# Side-chain swaps in a minibinder against a DUF1653 domain-containing protein

The target is a DUF1653 domain-containing protein.

Target sequence: MLELKNNLGISERKLKYPCIYKHFKGKYYATMGLSKAIDDIENICEIYGKENLIQNRNKYKLVIRHTEREEDIYVYRDLDGNFYHKKEEDTNDLVLYKTLYDDTGIFARPLDMFLEKVDTDKYVNSIQEYRFEEVYK

Starting binder sequence: MSDNTVLIKALVTDKDGKEYNRHALLDLDTGELYVDIPKDGAPIPVIVNGDSAEVGDYKIKISKEPEFKLN

Co-folded model of the target and the binder:
């Protein structure tokens, strides 16, 4: 199944982070991590201690712009640096990434959409095969 | 870029003294800094000396504390 997908040109790319990617429209972004959808975010926070999370909540709870919903969502960072979000926000894994060309916020995009190919029917003259391509492999 | 790379703030100053706020990646293992300066092309690595670096006519100052450790 996985080998067949590669043979059909379906994206089997792995997300890399930290990494610099070029968006097919020419701007550069840094990937920061991959947020996993979980059912029980409160248990993750309780495992690492409520008092510690309360005192440092700005470090462990991030407000991140979801590109497809065009809304801000909460993303939680555990003590080991792993990212999580509530399944109610999105059932997909979310790529967390930041613009390099300015000092704006952080974005979240569904993993499959981050890794997908450029729609050549819509963008006929694209020189880039994937919507996001690694700059330094 | 190594797994020991962090996201930091960078202040980029051009030859005329105009300042640009950026974010950059710093590889803590190699000292390589990747910052998007106001010109065409990919952010290319430069070696940081202390808290500063130069790319052509641009001067770069980095924050001493990273905003995130990315791994």
């Amino acid at each position: 199944m996985l080998e067949l997908k590669n043979n059909l040109g379906i994206s089997e790319r792995k997300l890399k982070y930290p990494c610099i990617y070029k968006h097919f429209k020419g701007k550069y972004y840094a990937t920061m991590g991959l947020s996993k959808a979980i059912d029980d975010i409160e248990n993750i926070c309780e495992i690492y201690g409520k008092e510690n999370l309360i005192q440092n909540r700005n470090k462990y709870k991030l407000v991140i712009r979801h590109t497809e919903r065009e809304e801000d969502i909460y993303v939680y960072r555990d003590l080991d640096g792993n990212f999580y979000h509530k399944k109610e926000e999105d059932t997909n894994d979310l790529v967390l990434y930041k613009t390099l060309y300015d000092d704006t916020g952080i974005f979240a995009r569904p993993l499959d959409m981050f890794l997908e190919k450029v729609d050549t029917d819509k963008y006929v003259n694209s020189i880039q095969e994937y919507r996001f391509e690694e700059v330094y492999k | 870029m190594s797994d020991n790379t962090v996201l930091i703030k960078a202040l980029v100053t051009d030859k005329d003294g105009k300042e640009y706020n950026r974010h950059a990646l710093l590889d803590l293992d190699t000292g390589e800094l990747y910052v998007d300066i106001p010109k065409d092309g990919a952010p290319i690595p430069v070696i940081v000396n202390g808290d500063s670096a130069e790319v052509g006519d641009y001067k770069i100052k980095i924050s001493k504390e990273p905003e995130f450790k990315l791994n």

All structures and outcomes described here are computed predictions that no measurement has verified.

## Contacts around target Tyr101 and Met32

Predicted binding strength for the R22T, L70I variant is lower than for the parent, the best design so far, which here is the starting sequence. In the parent, binder Arg22 lies against target Tyr101 and hydrogen-bonds to its backbone, while binder Leu70 rests on target Pro18 and Met32. The variant cannot be placed reliably on the target, and the effects of the two swaps cannot be separated.

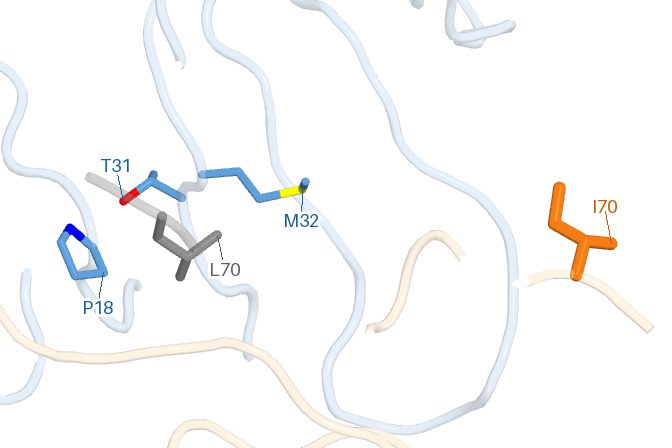
L70I, with the variant laid onto the parent's pose, shows the old side chain in gray, the new one in orange and target Pro18, Thr31 and Met32 in blue. Here and below, any dashes link polar atoms that lie close in one sampled model; only those that persist from model to model count as bonds in the text.

H23W in the binder is predicted to be on par with the parent. Binder His23, in the second strand, sits against target Lys98 and Asp103. Tryptophan keeps both partners and adds a hydrogen bond to Asp103. The site appears to have room for a larger ring without rewarding it, and histidine stays.

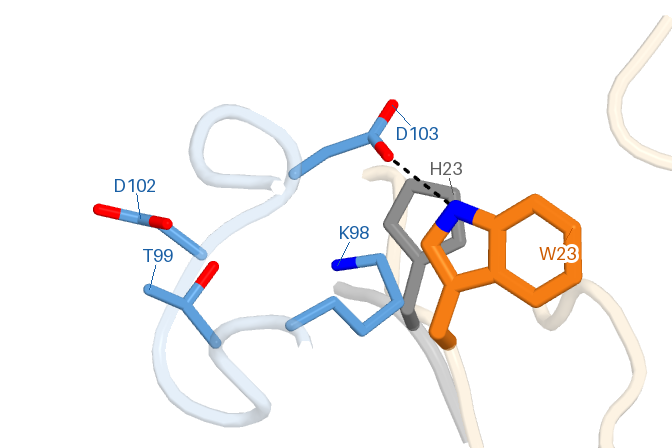
H23W is shown with target Lys98, Thr99, Asp102 and Asp103.

Relative to the parent, F68Y is expected to bind better. Binder Phe68, in the last strand, contacts target Met32 and Leu62, and tyrosine retains these while also reaching target Ile106. The hydroxyl makes no identified hydrogen bond, so the gain plausibly comes from a slightly longer aromatic side chain covering more of this nonpolar patch. This variant becomes the parent.

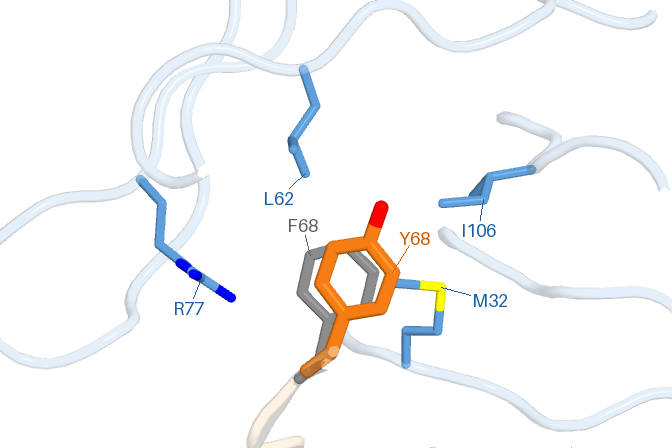
F68Y is shown with target Met32, Leu62, Arg77 and Ile106.

Bearing the G50T swap, the binder is predicted to bind less strongly. Neither glycine nor threonine at this binder loop position holds a steady contact with the target. Elsewhere, binder Met1 loses target Pro18, binder Asp36 loses target Leu100, and binder Ala42 loses its backbone hydrogen bond to target Tyr28. Glycine may permit a loop shape that a branched residue strains, and it is retained.

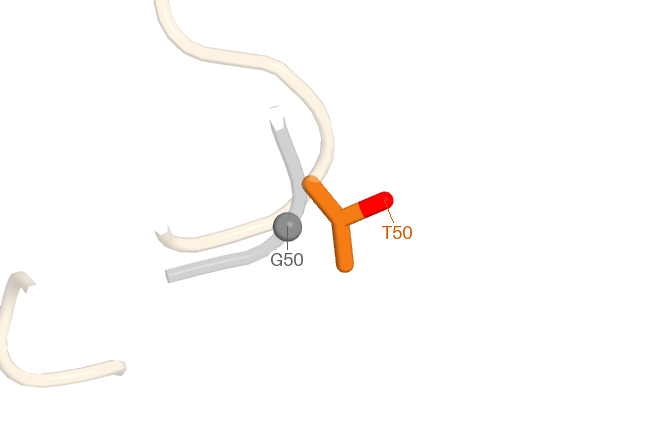
G50T is shown with no target residue close enough to draw.

## The target strands and the Tyr28–Tyr136 edge

Modelled binding strength for the P43K, L70N variant is far lower than for the parent. Binder Pro43 normally nestles against target Ile20 and Tyr28, with a backbone hydrogen bond to target Tyr136, and binder Leu70 covers target Pro18 and Met32. The variant has no dependable bound arrangement. Both swaps put polar groups at largely nonpolar sites, so either could be responsible.

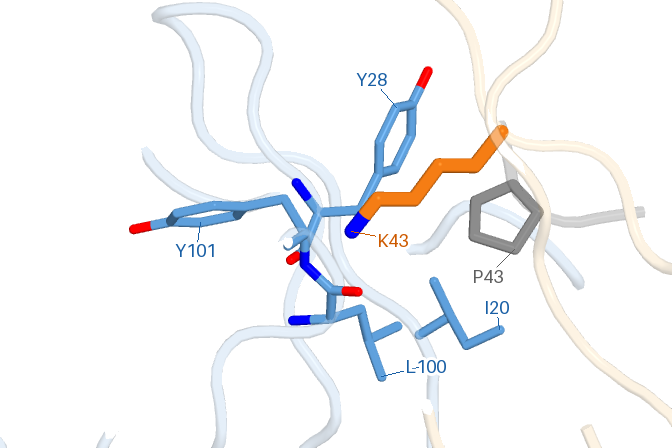
P43K, with the variant laid onto the parent's pose, is shown with target Ile20, Tyr28, Leu100 and Tyr101.

D36R with I44R is predicted to give a poorer binder than the parent. Binder Asp36 contacts target Leu100 and Tyr101, whereas arginine keeps only Tyr101. Binder position 44 merely grazes target Tyr136 with either side chain, and the backbone hydrogen bond from binder Ala42 to target Tyr28 disappears. The long, charged residues may disturb the loop between them, though neither is tested alone.

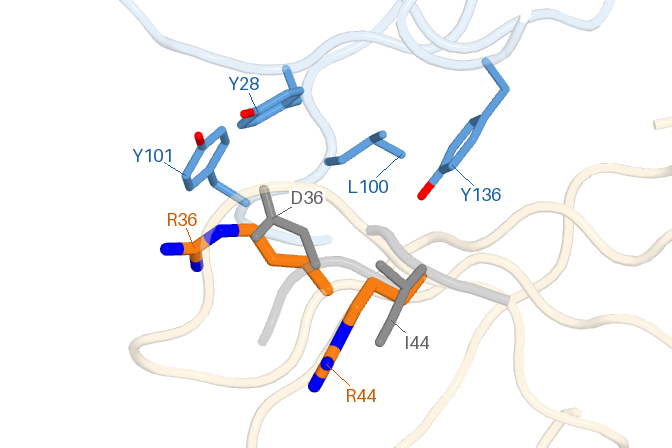
D36R and I44R are shown with target Tyr28, Leu100, Tyr101 and Tyr136.

Relative to the parent, L25W is expected to bind far worse. Binder Leu25, in the second strand, fits against Ile20 and Ala30 in the target's strands. With tryptophan, no trustworthy complex emerges. A likely reading is that this site depends on shape as well as hydrophobicity, and that the rigid indole is too large for it.

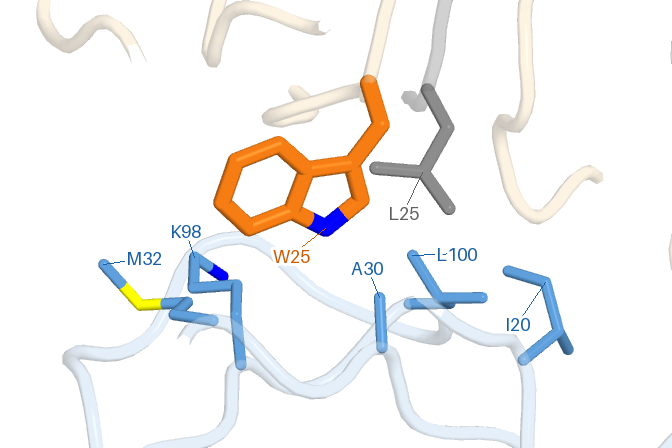
L25W is shown with target Ile20, Ala30, Met32, Lys98 and Leu100.

Bearing L25T and Y68L, the binder is predicted to bind much less strongly. The parent covers target Ile20 and Ala30 with binder Leu25, and target Met32, Leu62 and Ile106 with binder Tyr68. The variant's placement is too uncertain to describe new contacts. Smaller side chains may leave both patches underfilled, but the share due to each swap is unknown.

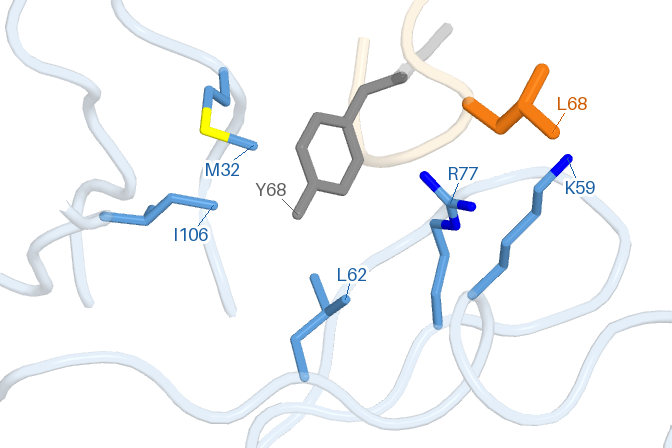
Y68L, with the variant laid onto the parent's pose, is shown with target Met32, Lys59, Leu62, Arg77 and Ile106.

Computed binding strength for the A42P variant is higher than for the parent. Binder Ala42, in a loop, touches target Tyr28 and forms a backbone hydrogen bond to it. Proline gives up that bond but stays against Tyr28 and also meets target Val135. Its ring probably compensates by adding compact nonpolar surface and stiffening the loop. A42P is carried forward alongside F68Y.

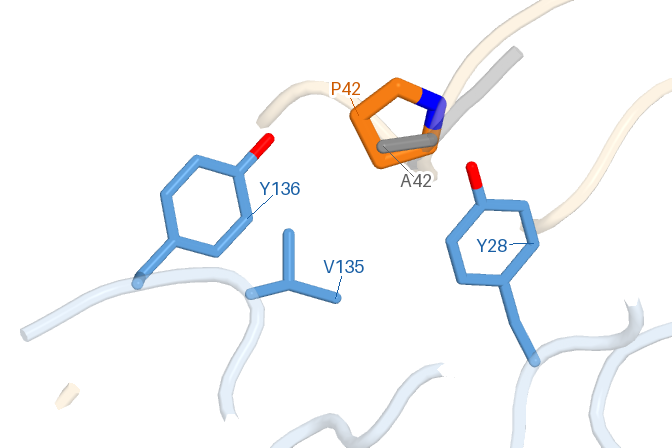
A42P is shown with target Tyr28, Val135 and Tyr136.

L7D with H23M is predicted to give a far poorer binder than the parent. Binder Leu7 and His23 both lean on target Lys98, and the histidine hydrogen-bonds to target Asp103. The variant finds no reliable placement. Although aspartate might seem a natural partner for lysine, it cannot replace leucine's nonpolar packing, and methionine cannot donate histidine's hydrogen bond. Either loss could matter.

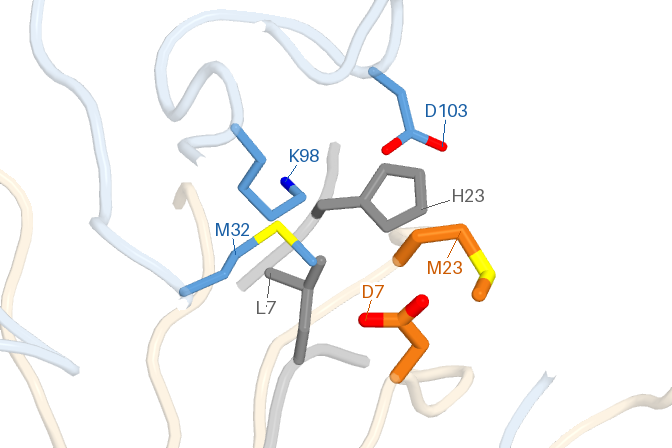
L7D and H23M are shown with target Met32, Lys98 and Asp103.

Relative to the parent, P43D is expected to bind far worse. Binder Pro43 contacts target Ile20 and Tyr28 and makes a backbone hydrogen bond to target Tyr136, whereas aspartate only brushes target Val135 and Tyr136. The binder shifts, its Met1 leaving target Pro18 and Cys19 and its Pro42 leaving target Val135. This single swap suggests that the rigid, nonpolar ring at position 43 helps seat the whole binder.

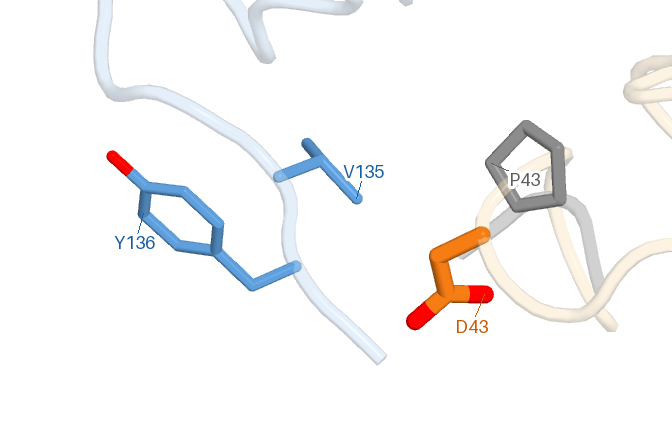
P43D, with the parent laid onto the new pose, is shown with target Val135 and Tyr136.

## The target loops at Tyr101 and Pro18

Bearing R22I and L70M, the binder is predicted to bind less strongly. Binder Ile22 contacts target Tyr101 and Asp102 but lacks arginine's hydrogen bond to the Tyr101 backbone. Binder Met70 keeps leucine's partners, target Pro18 and Met32, while binder Met1 loses Pro18. New hydrogen bonds link binder Asn21 to target Asp103, and binder His23 to target Lys98 and Asp102. These mixed changes do not readily explain the decline.

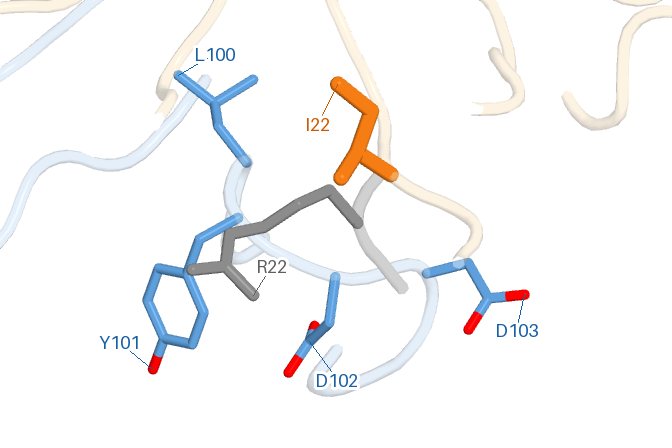
R22I is shown with target Leu100, Tyr101, Asp102 and Asp103.

Predicted binding strength for the D3K variant is level with the parent. Binder position 3 lies in the N-terminal loop and only skims target Pro18, whether it holds aspartate or lysine. Reversing a charge with so little contact appears to matter little, and the parent is unchanged.

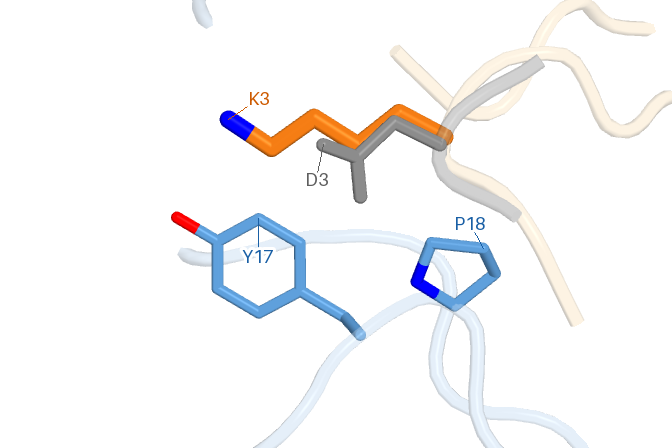
D3K is shown with target Tyr17 and Pro18.

R22E in the binder is modelled as on par with the parent. Glutamate loses the hydrogen bond to the target Tyr101 backbone but lies against target Tyr101 and Asp102. Binder Lys9 gains a salt bridge with target Asp103, and binder His23 gains hydrogen bonding to target Thr99. Meanwhile binder Met1 and Pro42 lose target Pro18 and Val135, respectively. The gains and losses may cancel, so arginine looks replaceable, although it stays.

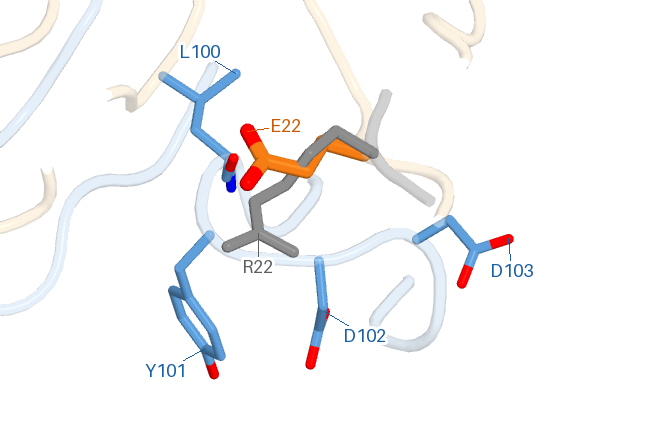
R22E is shown with target Leu100, Tyr101, Asp102 and Asp103.

Relative to the parent, L70N is expected to bind far worse. Binder Leu70, near the C-terminus, covers target Pro18 and Met32. Asparagine leaves both and makes only glancing contact with target Gly81, and binder Met1 also loses target Pro18. Because the two side chains are broadly similar in size, the loss of hydrophobic character is the likely cause.

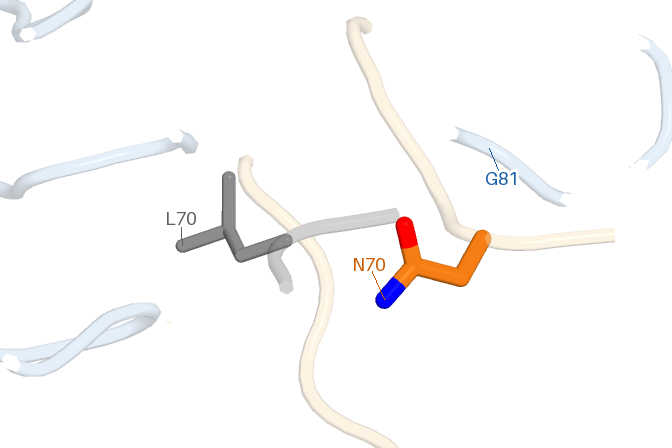
L70N, with the parent laid onto the new pose, is shown with target Gly81.

Bearing D3K and D36N, the binder is predicted to bind more strongly. Binder Lys3 now hydrogen-bonds to the backbone of target Tyr17. Binder Asn36 gives up aspartate's contact with target Leu100, stays against target Tyr101 and hydrogen-bonds to its backbone. Binder His23 and Leu25 take up contact with Leu100, the histidine adding a backbone-to-backbone hydrogen bond. In exchange, binder Asn21, His23 and Leu25 lose packing against target Asp103, Lys98 and Ile20, respectively.

Since D3K alone is neutral, the gain probably depends on D36N, by itself or together with the lysine. An amide can donate a hydrogen bond to a backbone carbonyl, which a charged aspartate cannot. Both swaps join the parent.

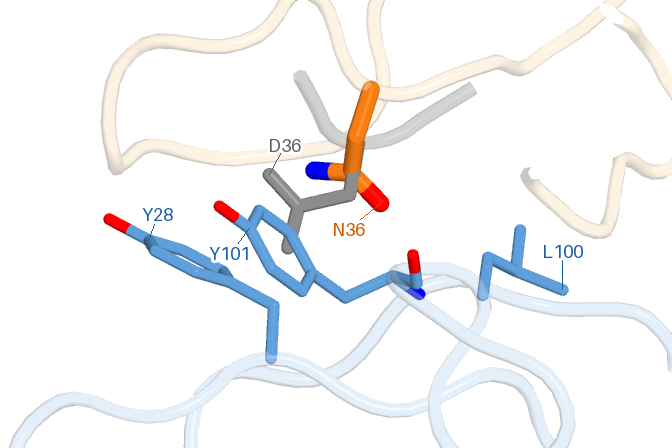
D36N is shown with target Tyr28, Leu100 and Tyr101.

## The binder's proline-rich stretch and second strand

Computed binding strength for the P42D, P45S variant is far lower than for the parent. Binder Asp42 keeps target Tyr28 but loses target Val135, and binder Ser45 no longer holds proline's contact with target Tyr136. The binder moves, its His23 gaining target Lys98 and its Leu25 gaining target Cys19 and Ile20, while its Met1 leaves target Pro18, Cys19 and Ile20. Together, the swaps probably remove both stiffness and nonpolar surface.

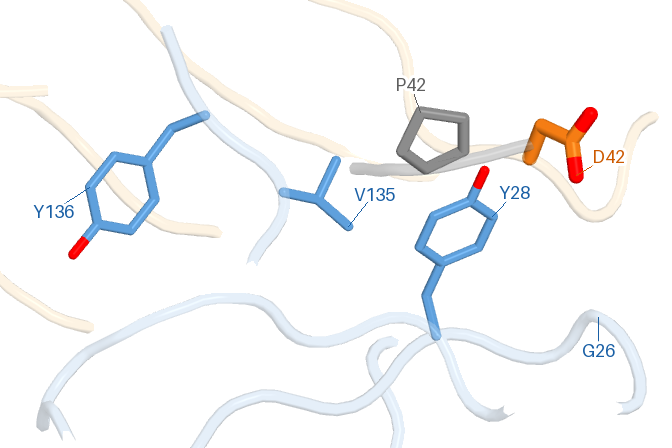
P42D is shown with target Gly26, Tyr28, Val135 and Tyr136.

N21K in the binder is predicted to match the parent. At this second-strand position, asparagine and lysine alike make only marginal contact with target Tyr101 and Asp102. A backbone hydrogen bond between binder Pro38 and target Tyr101 is lost without evident cost, and the swap is not kept.

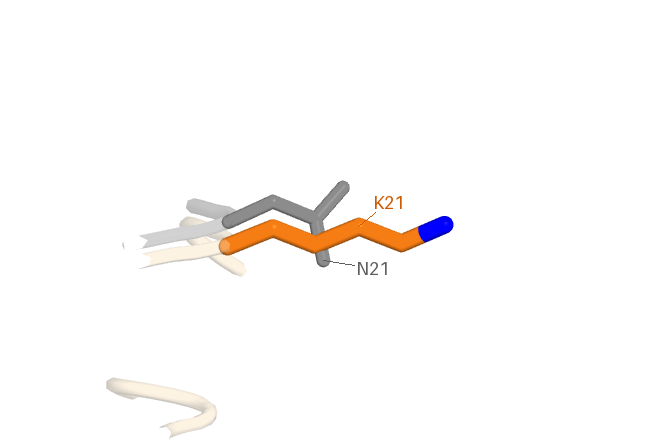
N21K is shown with no target residue close enough to draw.

Relative to the parent, P42W is expected to bind far worse. Tryptophan meets the same target residues as proline, Tyr28 and Val135. However, binder His23 and Leu25 lose their hold on target Leu100, including the backbone hydrogen bond. His23 instead packs against target Lys98, and binder Leu25 and Tyr34 against target Ile20. A bulky side chain without proline's backbone restraint may change how the rest of the binder settles, so proline stays.

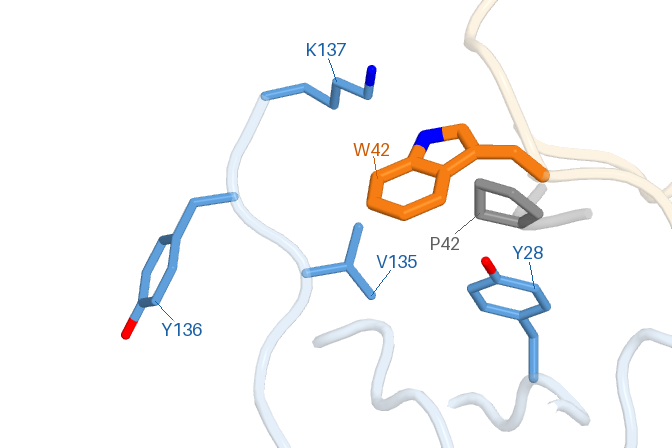
P42W is shown with target Tyr28, Val135, Tyr136 and Lys137.

## The interface as a whole

The best design combines D3K, D36N, A42P and F68Y. It is predicted to bind far better than the starting design, and its interface is modelled with confidence.

Final binder sequence: MSKNTVLIKALVTDKDGKEYNRHALLDLDTGELYVNIPKDGPPIPVIVNGDSAEVGDYKIKISKEPEYKLN

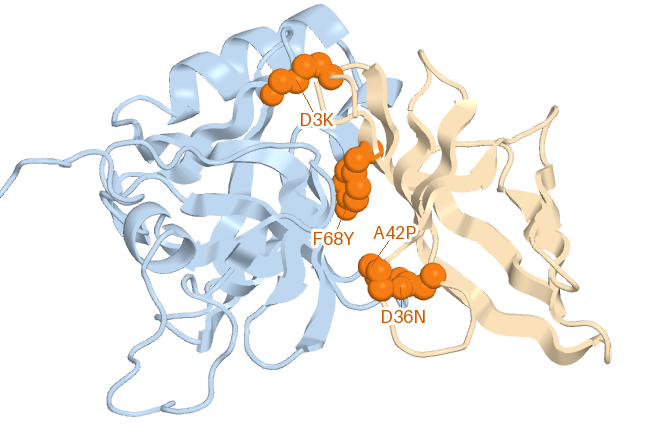
The final complex shows the target in pale blue and the binder in pale orange, with the D3K, D36N, A42P and F68Y side chains as orange spheres.

The predictions favor well-fitted nonpolar side chains over the target's strands and adjoining loops. On the binder, these are tyrosine at 68 against target Met32, Leu62 and Ile106, leucine at 70 against target Met32, and leucine at 25 against target Ala30 and Leu100. They also favor compact, rigid prolines at binder positions 42 and 43, facing target Ile20, Tyr28, Val135 and Tyr136. Binder Leu7 and Pro45 appear worth keeping, although each is changed only in a paired swap.

Along the target loop from Leu100 to Asp103, the predictions favor hydrogen-bonding partners: a small neutral amide at binder position 36, seen only together with lysine at 3, and a ring that can donate a hydrogen bond at 23. Binder positions 3, 21 and 22 each tolerate a change of charge.

The changes to avoid are tryptophan at binder position 25 or 42, aspartate at 43, asparagine at 70 and threonine in place of the loop glycine at 50. Overall, the predictions favor preserving nonpolar fit and loop shape, since added hydrogen bonds alone do not reliably improve modelled binding.